The target is small ribosomal subunit protein bS16 from Acidimicrobiales: MSVKLRLVRMGKKKRPTYRVIAADARSPRDGRFIEVLGTYNPVTKVVVEADGTGPSSPADIKIDSEKALKWLRQGAQPTERVRKLLEISGTWDQFKGGSN

The starting binder is a nanobody (VHH): EVQLVESGGGVVQPGRSLRLSCAASGFTFSIYSMHWVRQAPGKGLEWIGNIDFLRDTDYNPSLKSLVTISRDDSTNTLYLQMNSLRAEDTAIYYCARGGLFQNGKPIGEIQSWGKGTLVTVSS

Here is the predicted structure of the unmutated complex.
């Protein structure tokens, strides 16, 4: 069985949020999944302060490294977008066996 | 080091269009939300809009019909297309990298700014 690590769009009304999931590669539709590995919450609006300071509303990435590493070590294949999130979170480096 | 360098500013006539560029280096451009912000003479900062790593855009409602933000992740470049320019669009235009948190902790600086490029709309 081939497992992919991919994003699923969630949320509505205001702004989308995303879940990082492990799913069977043969079941890409409708977001059926085995396990949630984390979230990505993009920032779409910036509050500009009256004193001229710049954007203050950052994006937020939350990755459960233990769960993600479990799947990666079993051969799960992340999509390009999920790989970038794993790199940012440091999980990808842990998978490759390096610290730093 | 994070560097953001805006270009493409200058003097333009009212009614014309102009495209600004922002060259980014020193960080993984493709994963960050990027913003355009402007400051007219004697005014505060005005947020123009942003584009995230999935290429979804959001704009200041008052400017939405006049601007388009795009990005080219292969060249680490952010763009601002402005149409039908007016005298009130005279400003210094800045690109800015949005902040990024991991598990509630900031990754690097909360935000980074370019030095800006001046656009003057004058006949």

The target site takes in a strand from Ala59 to Ile63, loop residues between Pro42 and Pro58, neighboring strand residues such as Tyr40, and a helical face from Arg81 to Ser89. Numbering is sequential along each chain, without an antibody scheme. All structures and binding effects here are computed, so treat them as plausible guesses rather than measurements. Each trial modifies the baseline, the best design so far.

## Trial 1: Gly99Tyr and Asn103Thr

Both substitutions are in CDR3, whose contacts are unknown because the starting binder has no reliable pose. Relative to the baseline, the pair is predicted to bind worse. The variant cannot be placed reliably either, leaving the cause open.

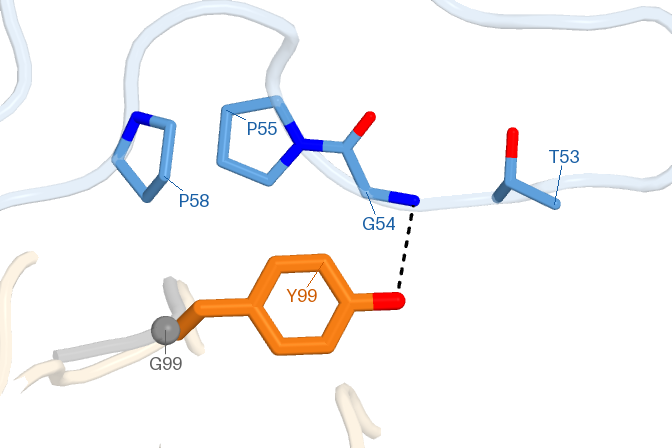
Gly99Tyr with target Thr53, Gly54, Pro55 and Pro58, with the old residue in gray, the new in orange and the target's in blue. Each close-up shows one of several predicted models, with close polar atoms joined by dashes; the text counts only contacts that most of the models share.

## Trial 2: Lys105Arg

This exchanges one positive CDR3 residue, of unknown contacts, for another. Carrying Lys105Arg, the binder is unchanged in predicted binding. Its pose stays uncertain.

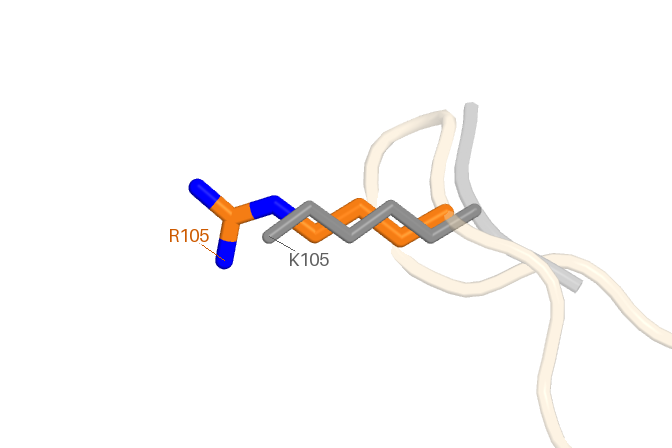
Lys105Arg, with no target residue near enough to draw.

## Trial 3: Phe101Trp

CDR3's Phe101, with no established partners, becomes a larger aromatic. The substitution has essentially no effect on modelled binding. Trp101 does settle against target Pro58 and Asp60, with backbone hydrogen bonds to Ala59 and Ile61, but a defined pose need not mean a better design.

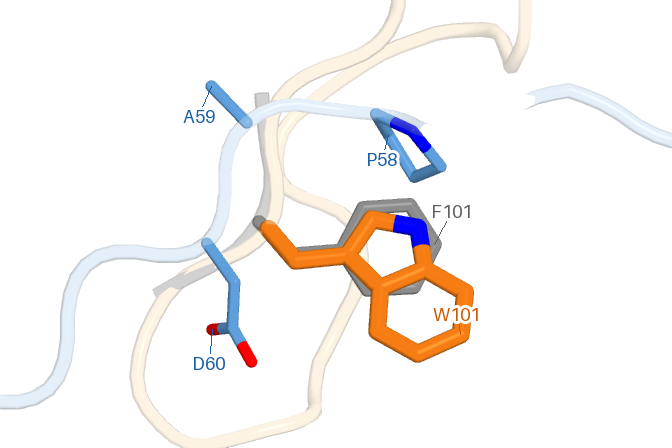
Phe101Trp beside target Pro58, Ala59 and Asp60.

## Trial 4: Ala96Phe and Gly99Tyr

Two small CDR3 residues, contacts unknown, become aromatic. In silico, this should lower affinity. Gly99Tyr now appears in two unfavorable pairs, which suggests that bulk is unwelcome there, although neither trial isolates it.

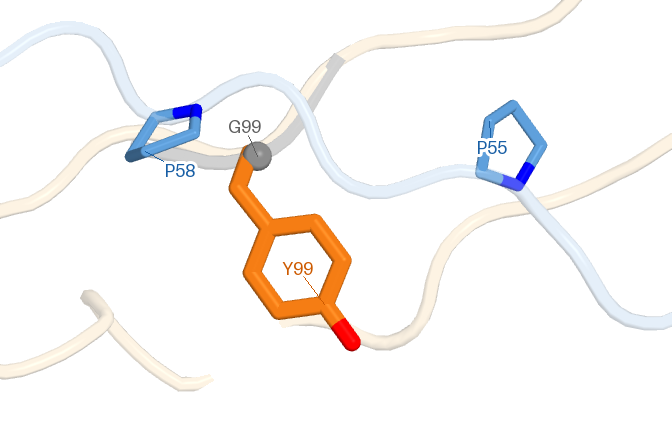
Gly99Tyr near target Pro55 and Pro58.

## Trial 5: Leu54Ile and Phe101Leu

These substitutions keep CDR2 position 54 and CDR3 position 101 hydrophobic; neither has known baseline contacts. The model estimates about the same binding, and offers no dependable pose to interpret.

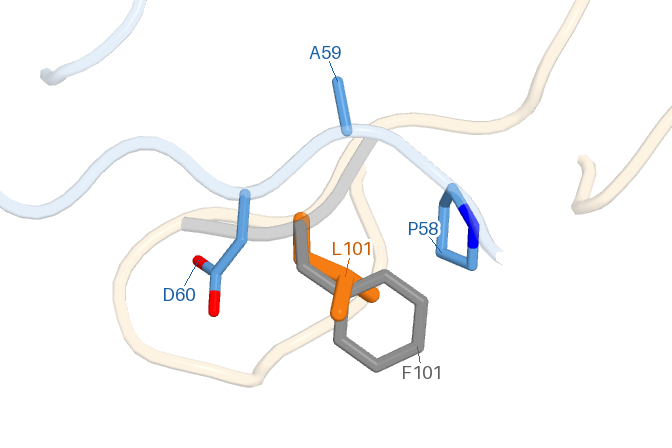
Phe101Leu with target Pro58, Ala59 and Asp60.

## Trial 6: Ser33Trp and Phe53Trp

Tryptophan replaces Ser33 in CDR1 and Phe53 in CDR2, whose partners are unresolved. The variant is expected to bind worse than the baseline. Crowding is conceivable, but there is no trustworthy pose to check.

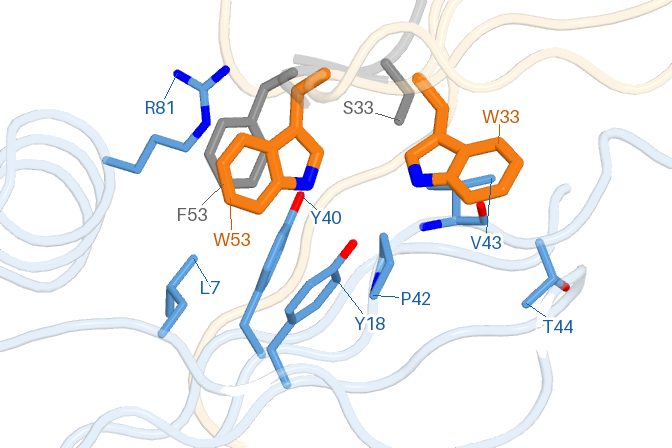
Ser33Trp and Phe53Trp among target residues including Tyr40, Pro42, Val43 and Arg81.

## Trial 7: Phe101Tyr and Gln111Ile

At two CDR3 positions with unknown contacts, a ring gains a hydroxyl and an amide gives way to a hydrocarbon. With both, the binder's computed binding is about unchanged. Its placement remains unclear.

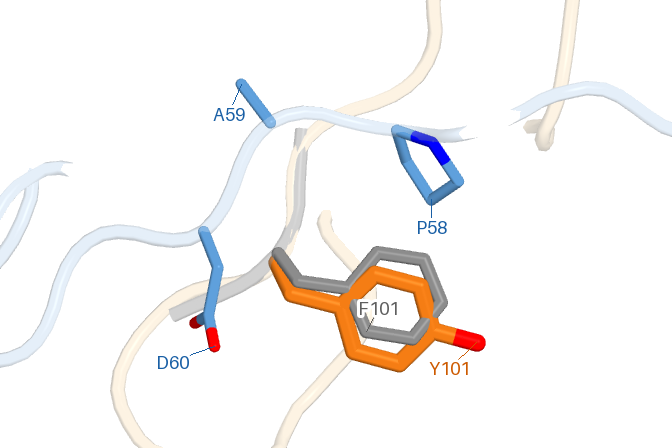
Phe101Tyr beside target Pro58, Ala59 and Asp60.

## Trial 8: Arg55His and Phe101Tyr

Phe101Tyr now accompanies a CDR2 substitution that largely removes a positive charge, again without known starting contacts. The pair has no appreciable effect on predicted binding, and the pose is still unresolved.

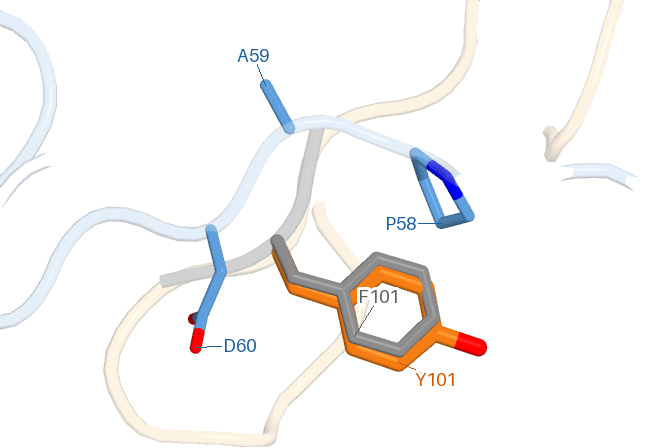
Phe101Tyr in this variant, with target Pro58, Ala59 and Asp60.

## Trial 9: Phe53Met and Asn103Tyr

CDR2 loses a ring and CDR3 gains one, at positions with no assigned partners. By calculation, this should not alter affinity. Met53 lies against target Tyr40, Lys84 and Leu85, while Tyr103 packs and hydrogen-bonds along the target strand from Asp60 to Ile63. These contacts bring no evident advantage, and the starting design remains the baseline.

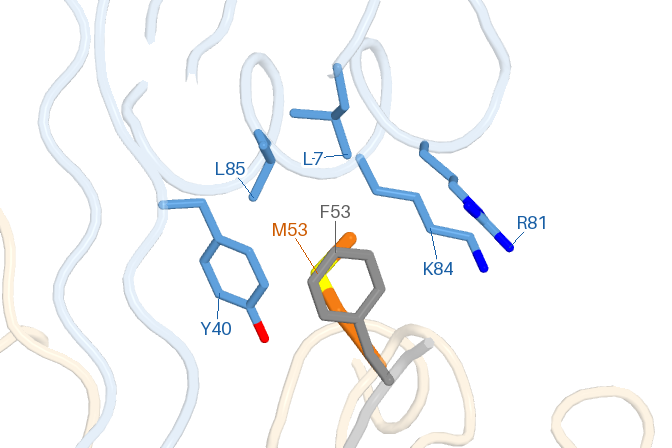
Phe53Met amid target Leu7, Tyr40, Arg81, Lys84 and Leu85.

## Trial 10: Phe101Arg and Ile110Phe

CDR3 gains a positive charge at 101 and a ring at 110, both without known prior contacts. The model estimates that the pair boosts binding, and it becomes the baseline.

Arg101 rests on target Pro58 and Asp60 and pairs its backbone with Ala59 and Ile61, while Phe110 only grazes target Val46. A positive side chain may suit the acidic Asp60, but the credit cannot be divided between the substitutions.

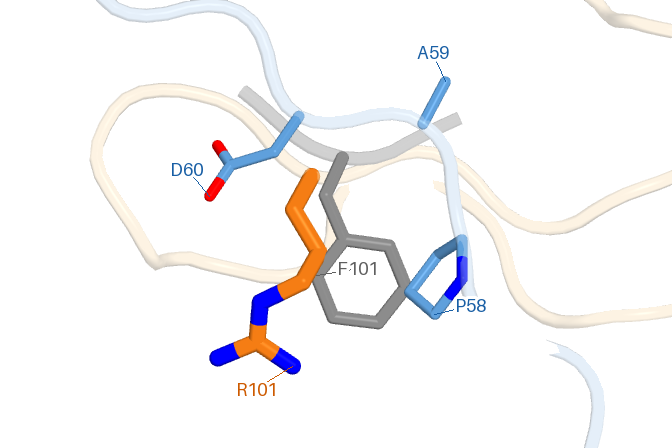
Phe101Arg next to target Pro58, Ala59 and Asp60.

## Trial 11: Leu100Phe

CDR3's Leu100 sits against target Ala59 and Ile61. With phenylalanine there, the binder is predicted to bind worse than the baseline. The pose becomes uncertain again, perhaps because the rigid ring disturbs the neighboring backbone pairing. Leucine stays.

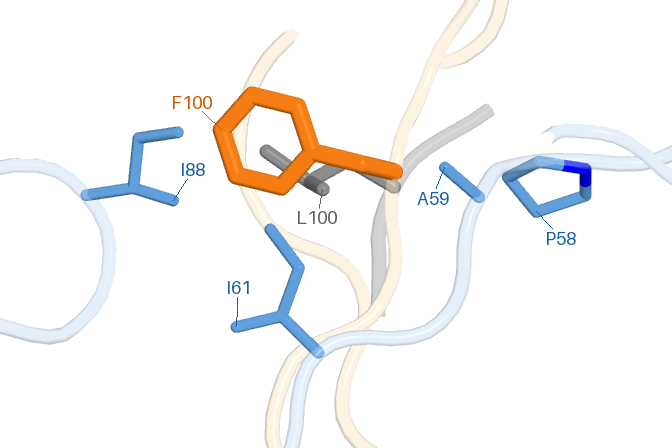
Leu100Phe with target Pro58, Ala59, Ile61 and Ile88.

## Trial 12: Asp58Tyr

The binder's Asp58, in CDR2, makes no consistent target contact. Carrying Asp58Tyr, the binder is improved in modelled binding, so the substitution is kept.

Tyr58 packs against target Pro42 and Thr44, plausibly covering loop surface that a short, charged side chain cannot. Elsewhere, binder Phe110 picks up target Gly54, and binder Ser33 loses target Val43.

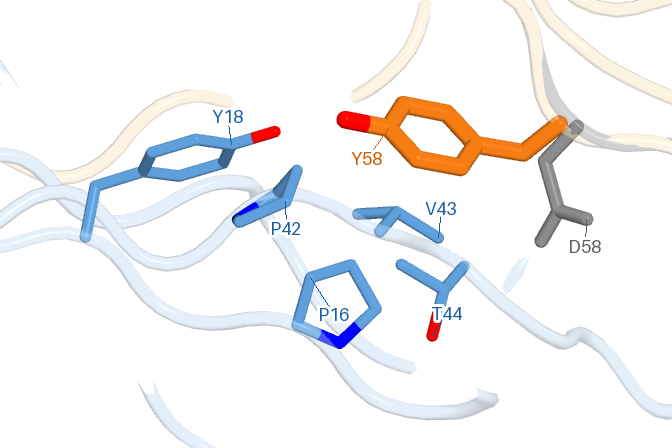
Asp58Tyr with target Pro16, Tyr18, Pro42, Val43 and Thr44.

## Trial 13: Leu54Asn and Arg101Lys

Binder Leu54 touches target Tyr40, Arg81 and Lys84, and Arg101 lies along target Pro58 to Ile61. Together, the substitutions weaken predicted binding and are dropped.

Lys101 keeps arginine's contacts and adds a salt bridge to target Asp60, but Asn54 retains only Arg81. Binder Phe53 also loses target Ile61 and Ile88, and binder Ser30 its backbone hydrogen bond to target Lys84. Lost hydrophobic packing around CDR2 seems the likelier cause, though neither substitution is tested alone.

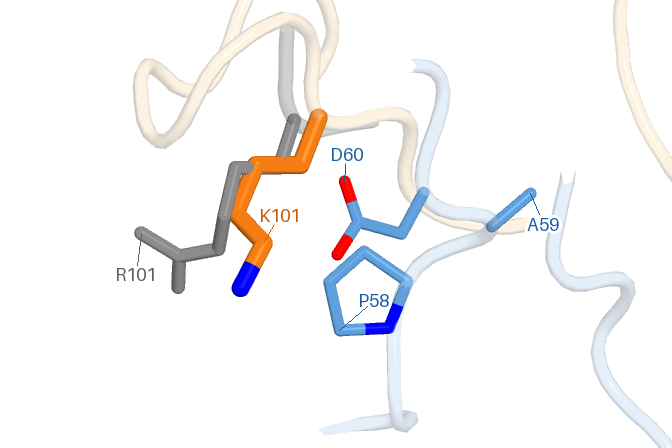
Arg101Lys beside target Pro58, Ala59 and Asp60.

## Trial 14: His35Trp

His35 in CDR1 contacts target Pro55. In silico, tryptophan here should lower affinity, so histidine stays. Trp35 keeps that contact and reaches target Val43, but binder Trp47 loses target Lys45 and binder Ser30 loses its backbone bond to target Lys84. The larger ring may push neighboring parts of the interface apart.

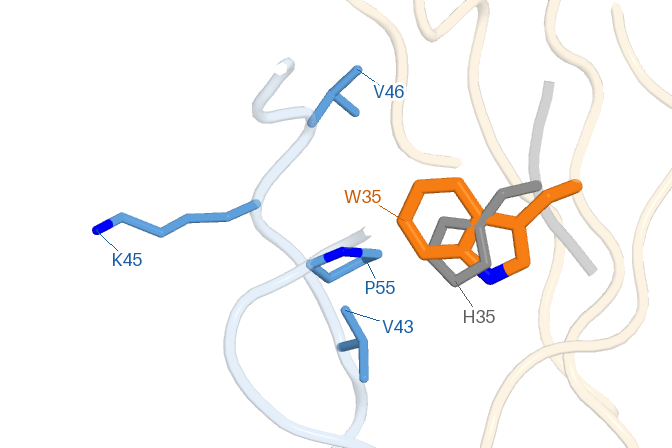
His35Trp among target Val43, Lys45, Val46 and Pro55.

## Trial 15: Ile31His

Ile31 in CDR1 leans on Ile88 of the target helix. The model estimates that histidine boosts binding by a large margin, and it joins the baseline.

His31 touches the same Ile88, so its own contacts do not explain the gain. Binder Ser30 adds a hydrogen bond to target Lys84, and binder Phe53 trades target Lys84 for Ala59, hinting that the loops seat better.

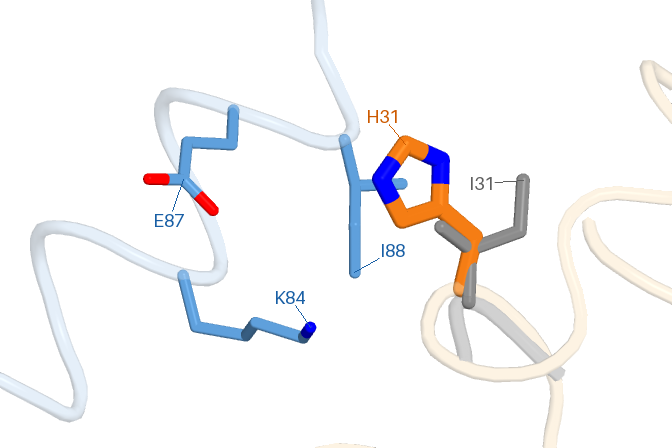
Ile31His beside target Lys84, Glu87 and Ile88.

## Trial 16: Gln102Val and Gln111Phe

In CDR3, Gln102 touches target Ser89 and hydrogen-bonds to its backbone, while Gln111 has no lasting contact. Relative to the baseline, the pair is predicted to bind better, and both are kept.

Val102 still touches Ser89, without the hydrogen bond, and Phe111 covers target Val46, Gly54 and Pro55. New hydrogen bonds link binder Leu54 to target Arg81 and binder Trp113 to target Gly52. Burying nonpolar loop surface is a plausible benefit, but either substitution could be responsible.

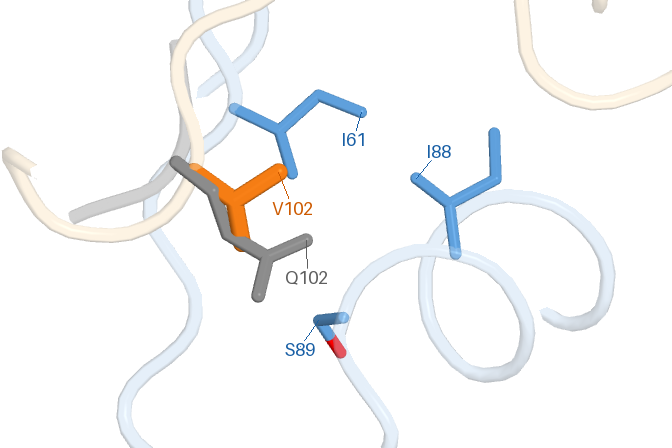
Gln102Val with target Ile61, Ile88 and Ser89.

## Trial 17: Phe53Tyr

CDR2's Phe53 nestles among target Tyr40, Ala59, Ile61, Leu85 and Ile88. Carrying Phe53Tyr, the binder is impaired in predicted binding, so phenylalanine stays. The ring loses Ala59, and binder Leu54 loses its backbone bond to target Arg81. A hydroxyl is probably costly to bury in this largely nonpolar pocket.

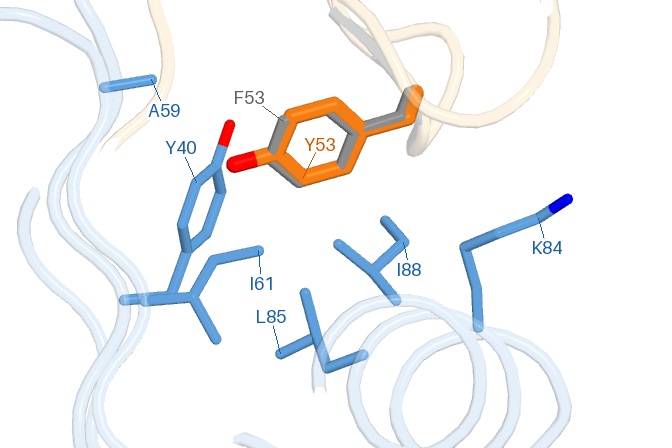
Phe53Tyr amid target Tyr40, Ala59, Ile61, Lys84, Leu85 and Ile88.

## The resulting design

The best design carries Ile31His, Asp58Tyr, Phe101Arg, Gln102Val, Ile110Phe and Gln111Phe. It has a confidently modelled interface and is predicted to bind far better than the start.

Its sequence is: EVQLVESGGGVVQPGRSLRLSCAASGFTFSHYSMHWVRQAPGKGLEWIGNIDFLRDTYYNPSLKSLVTISRDDSTNTLYLQMNSLRAEDTAIYYCARGGLRVNGKPIGEFFSWGKGTLVTVSS

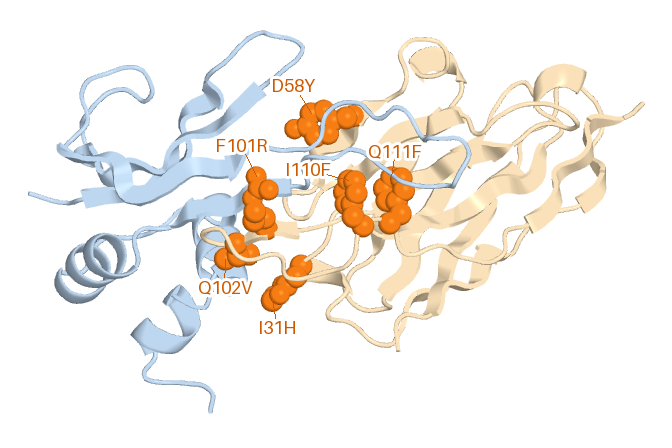
The final complex, with the target pale blue, the binder pale orange and side chains that differ from the start as orange spheres.

## What this target wants

The predictions favor a CDR3 that pairs with the target's Ala59 to Ile63 strand through the backbones of binder Gly99, Arg101 and Asn103. Leucine suits position 100, and Arg101 ends up salt-bridged to target Asp60, although its individual benefit is untested.

Around the target helix and Tyr40, they favor binder His31 and hydrophobic Phe53 and Leu54, bordered by polar contacts from binder Ser30, Asp52 and Asp56. Along the target's long loop, they favor aromatics: binder Tyr58 and, with less direct evidence, Phe110 and Phe111, alongside framework Trp47 and Trp113.

They disfavor larger rings at binder positions 35 and 100 and a hydroxyl on Phe53. Paired substitutions also caution against tyrosine at 99, asparagine at 54, and tryptophans at 33 and 53 together.